Biochemist: Our target is a RelE/ParE family toxin from Maricaulis, the toxin half of a type II toxin-antitoxin system. The binder is a nanobody, numbered sequentially along the chain.

Target sequence: MSRPLVQQKAADADLLAAVDYYVLEAGEPVALRFVEAFGAACNHIAEWPETGSSRFGADLGLPGLRHWRIEGFPYAVFYIAHADQIDIWRVLHLGSDIPAWMIDP

Starting nanobody: QVQLQESGGGLVMTGGSLRLSCAVSGRTLLVMNVAWFRQAPGKEREFVSGMKWRDGTTYSADSVKDRFTISRDKTKNTVYLQMNSLKPEDTAVYYCAASTRVIINDLGSPSNYDYWGQGTQVTVSS

This is the structural model for those sequences.
């Protein structure tokens, strides 16, 4: 049985902002595909938490931080897998200044 | 922000039927799960039936799975609970709840739902 996902407030805010962006810039069908892809990324993380990239963890002083790309979109789900749960920390655009955002959520 | 409004509650005789409705409004694109809970006086809120919004998969508590059916109208953002063969022990305030988070397990836990309606009373008399 997969560990529960615990979605942090900052990740909620990130997701809302991304959906708003896609509704405005590309329309509701694209925003829906983004939400579907986000859900698929979360399902993957729950089953295979060790497969996410750890590229940013050392630079941010956050050992265990990983991310998994939201397929078809330039966003990723950032998470930390603990023994009893997986924390979904942020949902960030990969072209952004990610280190600054992770330090001051 | 997601808003939920229940309707359809009331008084019904044992063996009767009711259909509850839950209108979902606001940022409905973000809804991942919707569920019905109920709370009888002096008891904890308990899971009744729920639905994964993305694929339509439904789940029901064992005590109601043969009698209650959750469904939705995709065009109206409305969720229904059809309650048949009602018993006095079904008397409770029924709540509609929604989550914008992906729920992988523990679909019946109230703590997984951040948005709640105000509830509608169902009373089943002998």

Where does the nanobody sit?

Structural biologist: Mostly against helices of the toxin. Target residues Leu15, Leu16, Val19, Leu32, Val35 and Phe38 give a greasy surface, with acidic Asp12, Asp20, Glu28 and Glu36 around it. Target residues Ser2 and Leu5, near the start of the chain, form another edge. The nanobody covers the helices with CDR1 and reaches that edge with CDR3. All of this is computed, not measured: the complexes are predicted structures, and each verdict comes from judging the modelled interface.

Biochemist: Round 1 is p.Leu30Tyr, in CDR1. Leu30 packs against the toxin's Leu15, Leu16 and Val19. What does tyrosine do there?

Structural biologist: Predicted binding is reduced, so the working design keeps Leu30. The model doesn't settle on a position for Tyr30, so no new contacts can be read. Tyrosine is larger and carries a polar hydroxyl, which probably suits this nonpolar spot less well.

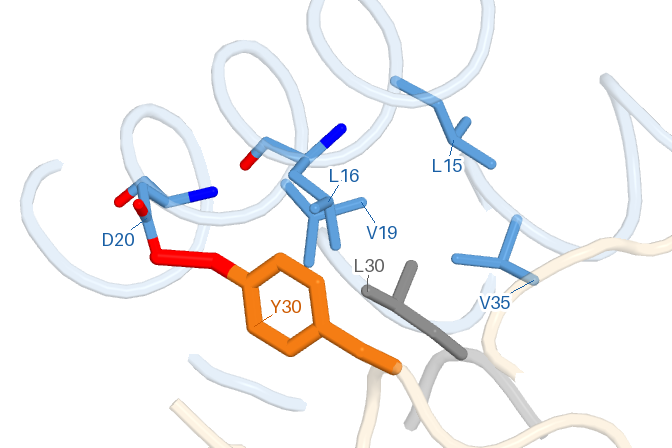
Close-up of p.Leu30Tyr, old side chain gray and new one orange, with target residues Leu15, Leu16, Val19, Asp20 and Val35 in blue. In every panel, a dashed line is a polar contact in that particular model; the description keeps to bonds found in a majority of the models.

Biochemist: Round 2 is p.Arg27Phe. Arg27, also in CDR1, lies on the toxin's Leu16 and forms a salt bridge with its Asp20.

Structural biologist: The substitution is computed to be unfavorable, and Arg27 stays. Phe27 has no reliably placed contacts. Phenylalanine could still offer a nonpolar surface to Leu16, but it has no charge to pair with Asp20, which is the likely cost.

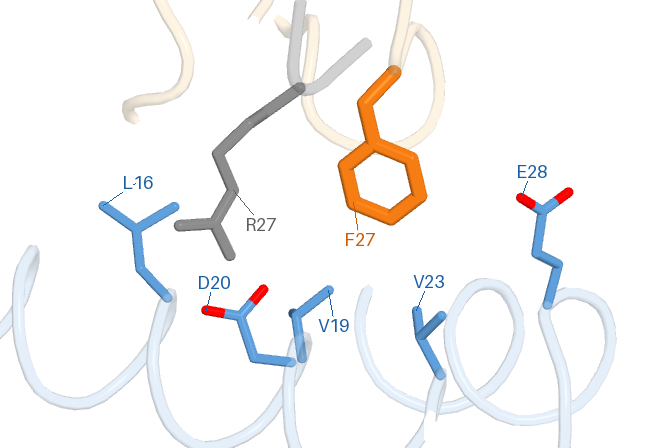
Close-up of p.Arg27Phe with target residues Leu16, Val19, Asp20, Val23 and Glu28.

Biochemist: Round 3 moves to the neighboring CDR1 residue, with p.Leu29Lys. Leu29 packs on the toxin's Glu28 and Leu32. Does a positive charge near Glu28 help?

Structural biologist: Not in this design: the modelled interface deteriorates and Leu29 is retained. Lysine could in principle pair with Glu28, but its placement is too uncertain to show that it does. It may simply lose nonpolar contact without a dependable charge pair in return.

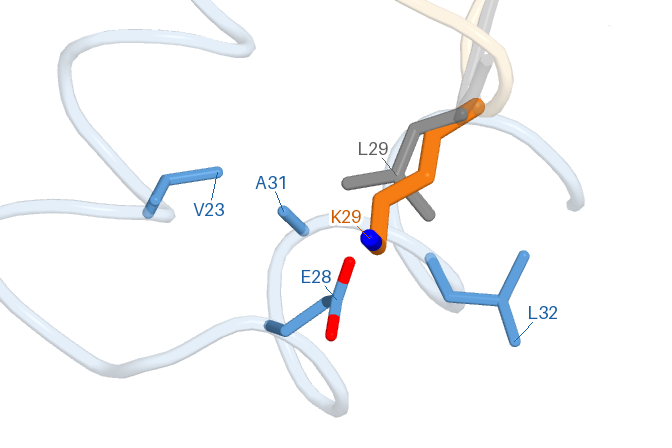
Close-up of p.Leu29Lys, the variant laid onto the earlier design's pose, with target residues Val23, Glu28, Ala31 and Leu32.

Biochemist: Round 4 combines three: p.Leu29Arg/Leu30Phe/Thr100Tyr. Leu29 and Leu30 make the contacts already described, while Thr100, in CDR3, only grazes the toxin's Gln7 and Leu15.

Structural biologist: Computed binding goes down, and none of the three is carried forward. The model is unsure where any of the new side chains go. With three changes at once, the loss can't be pinned on one of them.

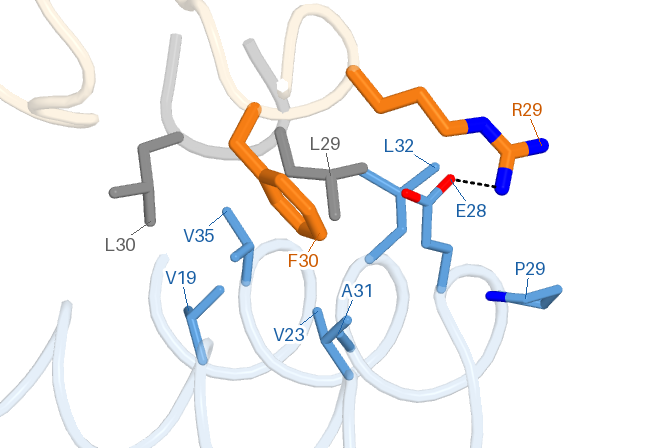
Close-up of p.Leu29Arg/Leu30Phe with target residues Val19, Val23, Glu28, Pro29, Ala31, Leu32 and Val35.

Biochemist: Round 5 is p.Ile104Tyr, in CDR3. Ile104 packs on the toxin's Leu5, Asn43 and Ala46.

Structural biologist: This one is predicted to destabilize the complex, so Ile104 remains. No trustworthy contacts are modelled for Tyr104. Ile104 is compact and nonpolar, and the bulkier tyrosine may not be accommodated beside Leu5 and Ala46.

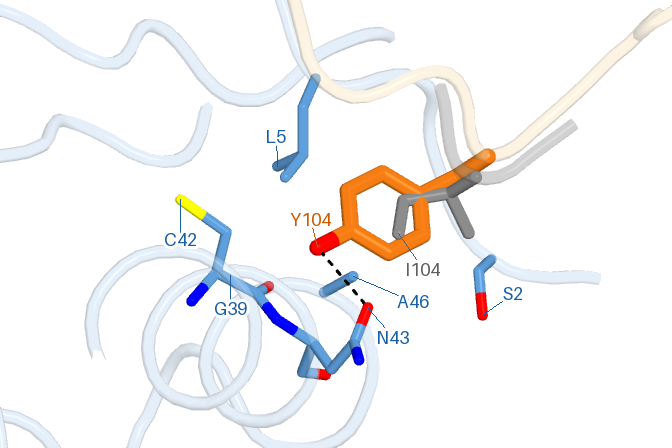
Close-up of p.Ile104Tyr with target residues Ser2, Leu5, Gly39, Cys42, Asn43 and Ala46.

Biochemist: Round 6 is p.Arg27Ser/Leu29Trp/Arg54Asn. Arg27 holds the salt bridge to the toxin's Asp20, Leu29 covers Glu28 and Leu32, and Arg54, in CDR2, lies along Glu36.

Structural biologist: Predicted binding is reduced again, and the working design is unchanged. None of the three new side chains has a dependable position. Two positive charges disappear from beside acidic target residues, which plausibly hurts, but the tryptophan came in at the same time and the effects can't be separated.

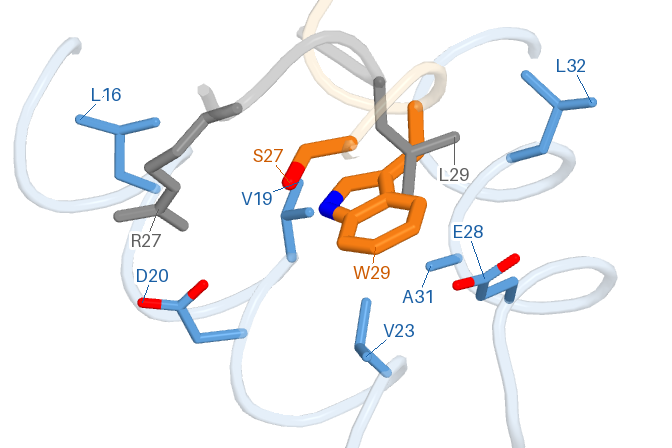
Close-up of p.Arg27Ser/Leu29Trp with target residues Leu16, Val19, Asp20, Val23, Glu28, Ala31 and Leu32.

Biochemist: Round 7 takes position 54 alone: p.Arg54Lys. The charge is kept, and the old arginine touches only the toxin's Glu36.

Structural biologist: Even so, the substitution is computed to be unfavorable, and Arg54 stays. Lys54 isn't confidently placed. Since the charge is the same, charge alone doesn't account for the result; arginine's broader head group may cover Glu36 better.

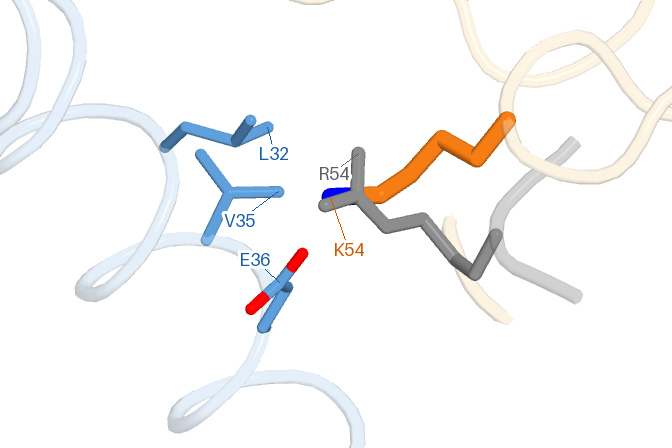
Close-up of p.Arg54Lys with target residues Leu32, Val35 and Glu36.

Biochemist: Round 8 reverses a charge in CDR3, p.Arg101Glu. Arg101 packs on the toxin's Gln7, with Asp12 close by.

Structural biologist: The modelled interface deteriorates, so Arg101 is kept. Glu101 gets no clear set of contacts. A negative side chain near Asp12 would be expected to meet repulsion, which is the simplest explanation.

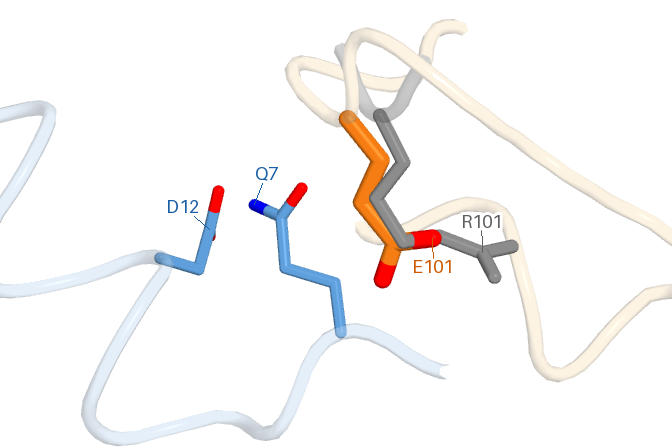
Close-up of p.Arg101Glu with target residues Gln7 and Asp12.

Biochemist: Round 9 is p.Leu29Met/Met32Phe/Asn33Asp, all in CDR1. Leu29 touches the toxin's Glu28 and Leu32, Met32 packs on Val35 and Phe38, and Asn33 has no steady contact with the target.

Structural biologist: Here predicted binding is much improved, and all three substitutions enter the working design. Met29 keeps Glu28 and Leu32 and adds the toxin's Val23 and Ala31. Phe32 covers the same Val35 and Phe38 as before, and Asp33 still makes no steady contact. The wider nonpolar reach of Met29 is a plausible contributor, but the three arrived together, so none can claim the gain.

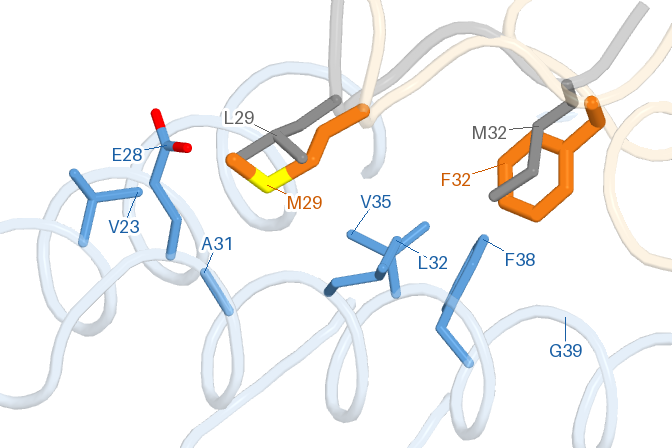
Close-up of p.Leu29Met/Met32Phe with target residues Val23, Glu28, Ala31, Leu32, Val35, Phe38 and Gly39.

Biochemist: Round 10 builds on that with p.Met29Phe/Thr100Asn/Asn105Ser. Met29 packs on the toxin's Val23, Glu28, Ala31 and Leu32; Thr100 skims Gln7; and the side chain of Asn105, in CDR3, hydrogen-bonds to the backbone of Ser2.

Structural biologist: Computed binding falls sharply, and the working design keeps Met29, Thr100 and Asn105. Phe29 gains the toxin's Val19 but gives up Ala31 and Leu32. Asn100 lightly touches Gln7 and Asp12. Ser105 only brushes Ser2 and Pro4, without the hydrogen bond, and the nanobody's Arg27 no longer packs on Leu16. Lost contacts at several places fit the drop, though no single substitution can be blamed.

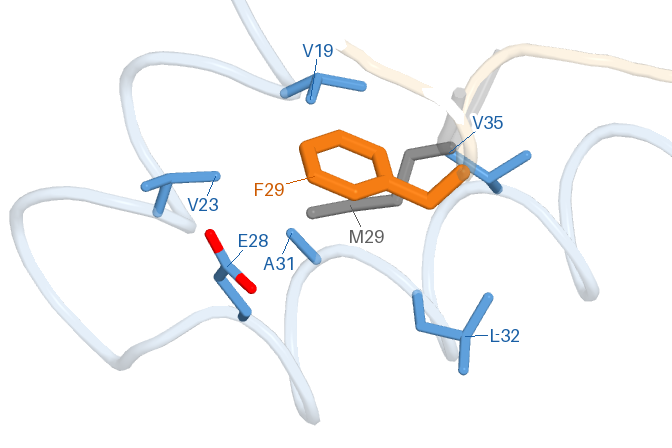
Close-up of p.Met29Phe with target residues Val19, Val23, Glu28, Ala31, Leu32 and Val35.

Biochemist: Round 11 is p.Met29Arg, on its own. The methionine lies on the toxin's Val23, Glu28, Ala31 and Leu32.

Structural biologist: It is computed to be favorable, and Arg29 joins the working design. Arg29 forms a salt bridge with the toxin's Glu28 while still packing on Val19, Val23 and Leu32; only the Ala31 contact goes. Elsewhere, the nanobody's Leu30 now reaches Val35, and its Arg101 pairs with Asp12. Arginine probably suits the site because it brings a charge for Glu28 and a long chain that can still lie on nonpolar neighbors.

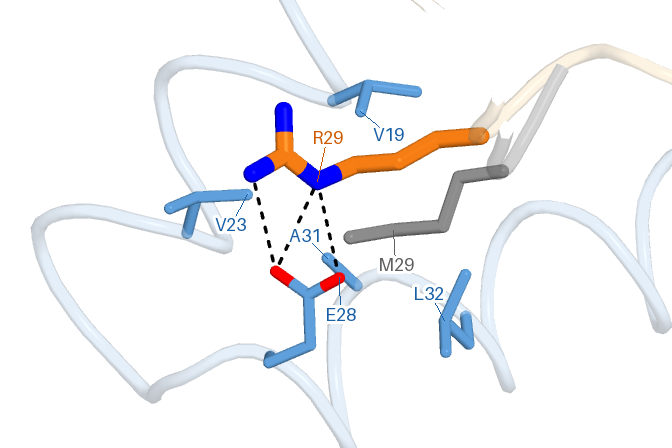
Close-up of p.Met29Arg with target residues Val19, Val23, Glu28, Ala31 and Leu32.

Biochemist: Round 12 retries p.Ile104Tyr in this changed background. Ile104 now packs on the toxin's Ser2, Leu5 and Ala46.

Structural biologist: The complex is predicted to be strongly destabilized, and Ile104 stays. Yet Tyr104 is placed this time, with more contacts than isoleucine: hydrogen bonds to the toxin's Ser2 and Glu47, and packing on Ser2, Leu5, Asn43 and Ala46. The nanobody's Val102 also gains Phe38, while its Asn105 loses Met1. The contacts don't explain so large a drop; a strained fit around the bigger side chain is possible but not shown.

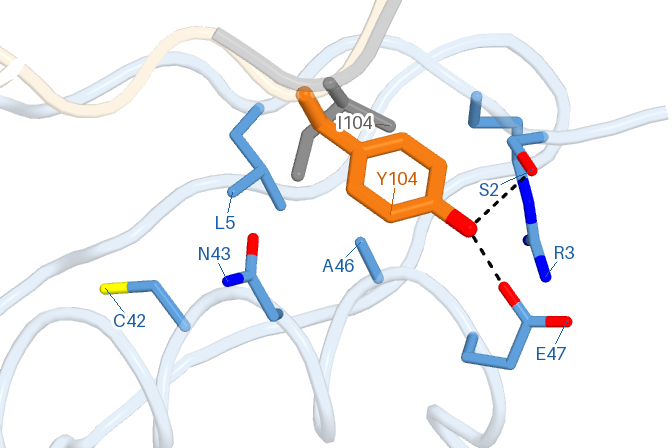
Close-up of p.Ile104Tyr with target residues Ser2, Arg3, Leu5, Cys42, Asn43, Ala46 and Glu47.

Biochemist: Round 13 trims CDR1 with p.Leu30Val. Leu30 packs on the toxin's Leu16, Val19 and Val35.

Structural biologist: Predicted binding is reduced, so Leu30 is retained. Val30 touches Leu15 and Leu16 but no longer Val19 or Val35, and the salt bridge between the nanobody's Arg101 and the toxin's Asp12 is lost too. The shorter side chain likely covers less of the nonpolar surface.

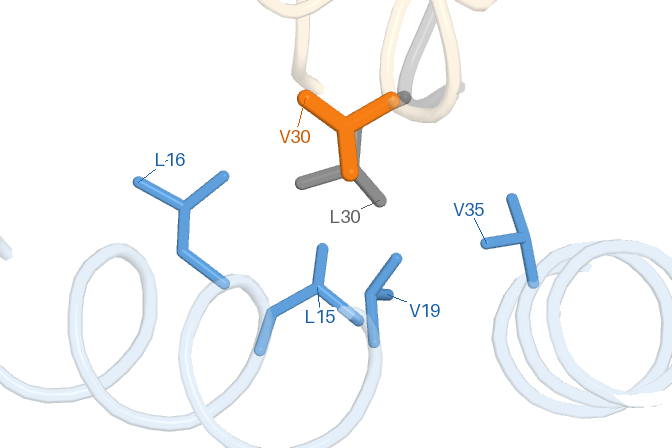
Close-up of p.Leu30Val with target residues Leu15, Leu16, Val19 and Val35.

Biochemist: Round 14 goes the other way in size, with p.Leu30Phe. The leucine's contacts are the same three.

Structural biologist: The modelled interface deteriorates badly, and Leu30 stays once more. Phe30 can't be placed with any assurance. It is nonpolar, so polarity isn't the problem; its bulk is the likelier one.

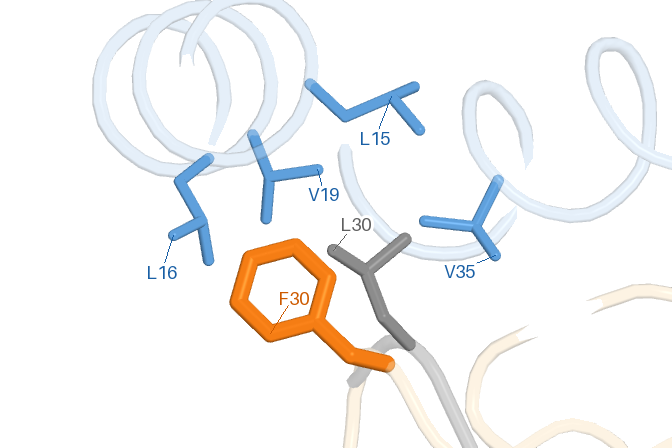
Close-up of p.Leu30Phe, the variant laid onto the earlier design's pose, with target residues Leu15, Leu16, Val19 and Val35.

Biochemist: Round 15 is p.Val102Leu, in CDR3. Val102 packs on the toxin's Cys42.

Structural biologist: A small chemical change, but computed to be highly unfavorable; Val102 is kept. The model gives Leu102 no firm position. Both residues are nonpolar, so the extra size is the natural suspect.

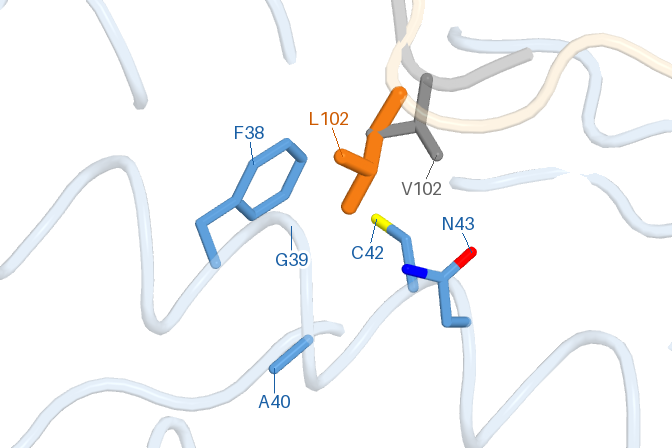
Close-up of p.Val102Leu, the variant laid onto the earlier design's pose, with target residues Phe38, Gly39, Ala40, Cys42 and Asn43.

Biochemist: Round 16 returns to position 104 with p.Ile104His, replacing the residue that packs on the toxin's Ser2, Leu5 and Ala46.

Structural biologist: Computed binding goes down by a wide margin, leaving Ile104 in place. His104 has no dependable contacts. A polar ring is probably a poor substitute for isoleucine against Leu5 and Ala46.

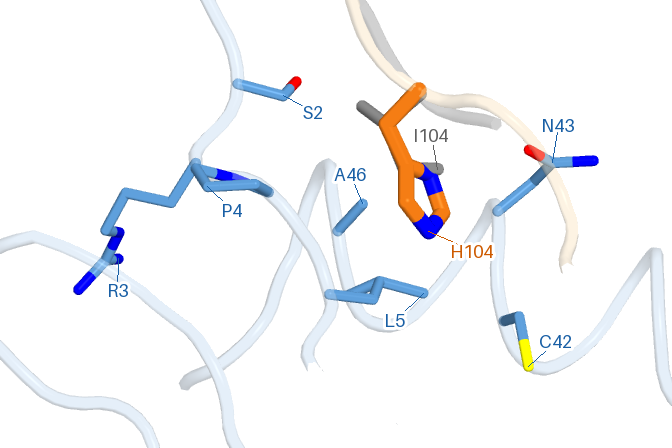
Close-up of p.Ile104His, the variant laid onto the earlier design's pose, with target residues Ser2, Arg3, Pro4, Leu5, Cys42, Asn43 and Ala46.

Biochemist: Round 17 is p.Asp114Asn, late in CDR3. Asp114 makes no steady contact with the toxin.

Structural biologist: Predicted binding is improved, and Asn114 is carried forward. It makes no steady contact with the target either. The substitution removes a negative charge, but the contacts don't explain the gain, so the cause stays open.

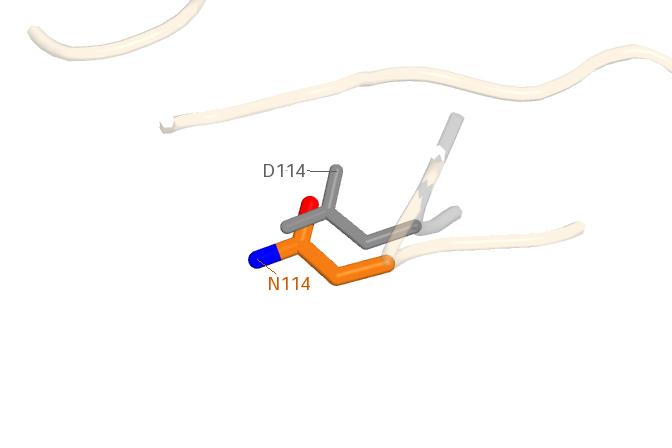
Close-up of p.Asp114Asn, with no target residue close enough to be drawn.

Biochemist: Round 18 is p.Phe32Gln, in CDR1. Phe32 packs on the toxin's Val35 and Phe38.

Structural biologist: The complex is predicted to be greatly destabilized, and Phe32 stays. Gln32 makes only faint contact with Val35 and Phe38. The nanobody's Arg27 picks up Leu16, but its Leu30 loses Val35. A polar side chain is likely a poor match for this nonpolar patch.

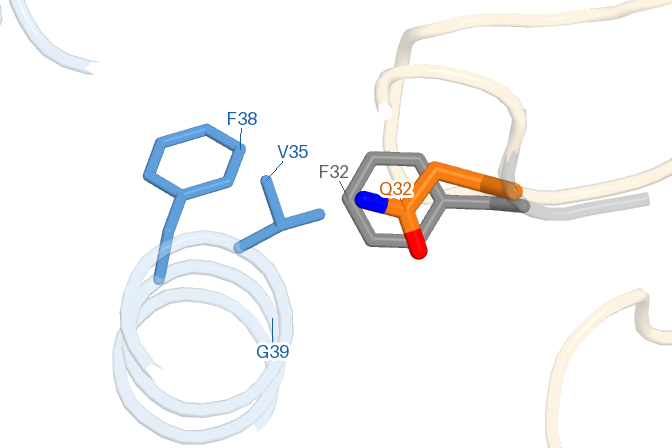
Close-up of p.Phe32Gln with target residues Val35, Phe38 and Gly39.

Biochemist: Round 19 is p.Leu30Asp/Arg101Lys/Ile104Val. Leu30 packs on the toxin's Leu15, Leu16, Val19 and Val35; Arg101 packs on Gln7 and pairs with Asp12; Ile104 packs on Leu5 and Ala46.

Structural biologist: The substitutions are computed to be very unfavorable together, and none is adopted. No new side chain is confidently positioned. A charged aspartate facing that greasy surface is an obvious concern, but the round doesn't separate it from the other two.

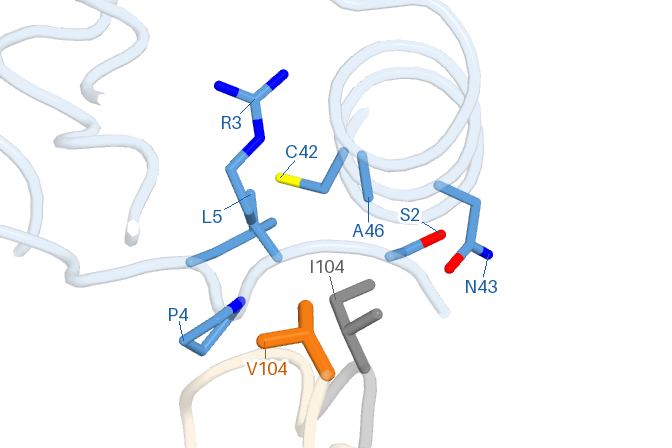
Close-up of p.Ile104Val, the variant laid onto the earlier design's pose, with target residues Ser2, Arg3, Pro4, Leu5, Cys42, Asn43 and Ala46.

Biochemist: So which design finishes on top?

Structural biologist: The one from round 17. Relative to the start it carries p.Leu29Arg/Met32Phe/Asn33Asp/Asp114Asn, and its predicted binding is far better.

Final design: QVQLQESGGGLVMTGGSLRLSCAVSGRTRLVFDVAWFRQAPGKEREFVSGMKWRDGTTYSADSVKDRFTISRDKTKNTVYLQMNSLKPEDTAVYYCAASTRVIINDLGSPSNYNYWGQGTQVTVSS

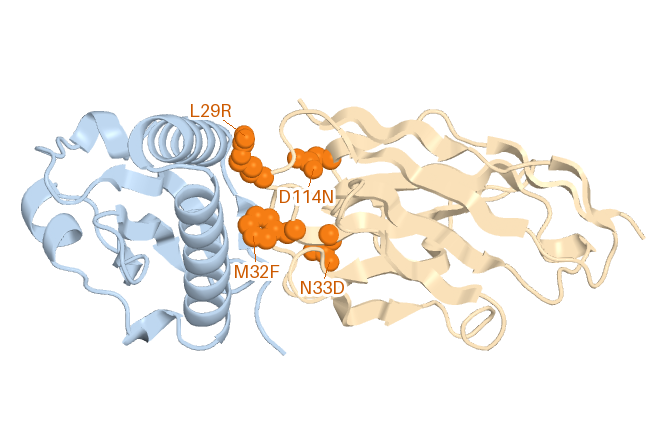
The whole final complex, target pale blue and nanobody pale orange, with the side chains that differ from the start as orange spheres.

Biochemist: What does this toxin want from a binder, then?

Structural biologist: The predictions favor a nonpolar core with positive charges around it. At the core, position 30 wants leucine: tyrosine, phenylalanine and valine each do worse alone. Position 32 wants a nonpolar side chain against the toxin's Val35 and Phe38. Glutamine fails there, though phenylalanine's edge over methionine was never tested alone.

In CDR3, keep Val102 against Cys42 and Ile104 against Leu5 and Ala46. Leucine at 102, and tyrosine or histidine at 104, are predicted to weaken binding; valine at 104 was tried only in a losing combination. Asn105 offers a hydrogen bond to the backbone of Ser2, but its value wasn't isolated.

For charge, arginine is favored at 27 to pair with Asp20, and at 101 near Gln7 and Asp12. Avoid phenylalanine at 27 and glutamate at 101. At 54, arginine beat lysine in the starting design, although the finished model shows no confident contact there.

Position 29 depends on its surroundings. Arginine pairs with Glu28 and helps once Phe32 and Asp33 are present, whereas lysine alone, and arginine within a triple change, did worse in the starting design. So a substitution that fails in one background may merit another try in a better one, though tyrosine at 104 failed in both.

Finally, more contacts don't guarantee a better prediction, as Tyr104 shows, and Asn114 helps without touching the target. Whether any of these designs really binds remains unknown.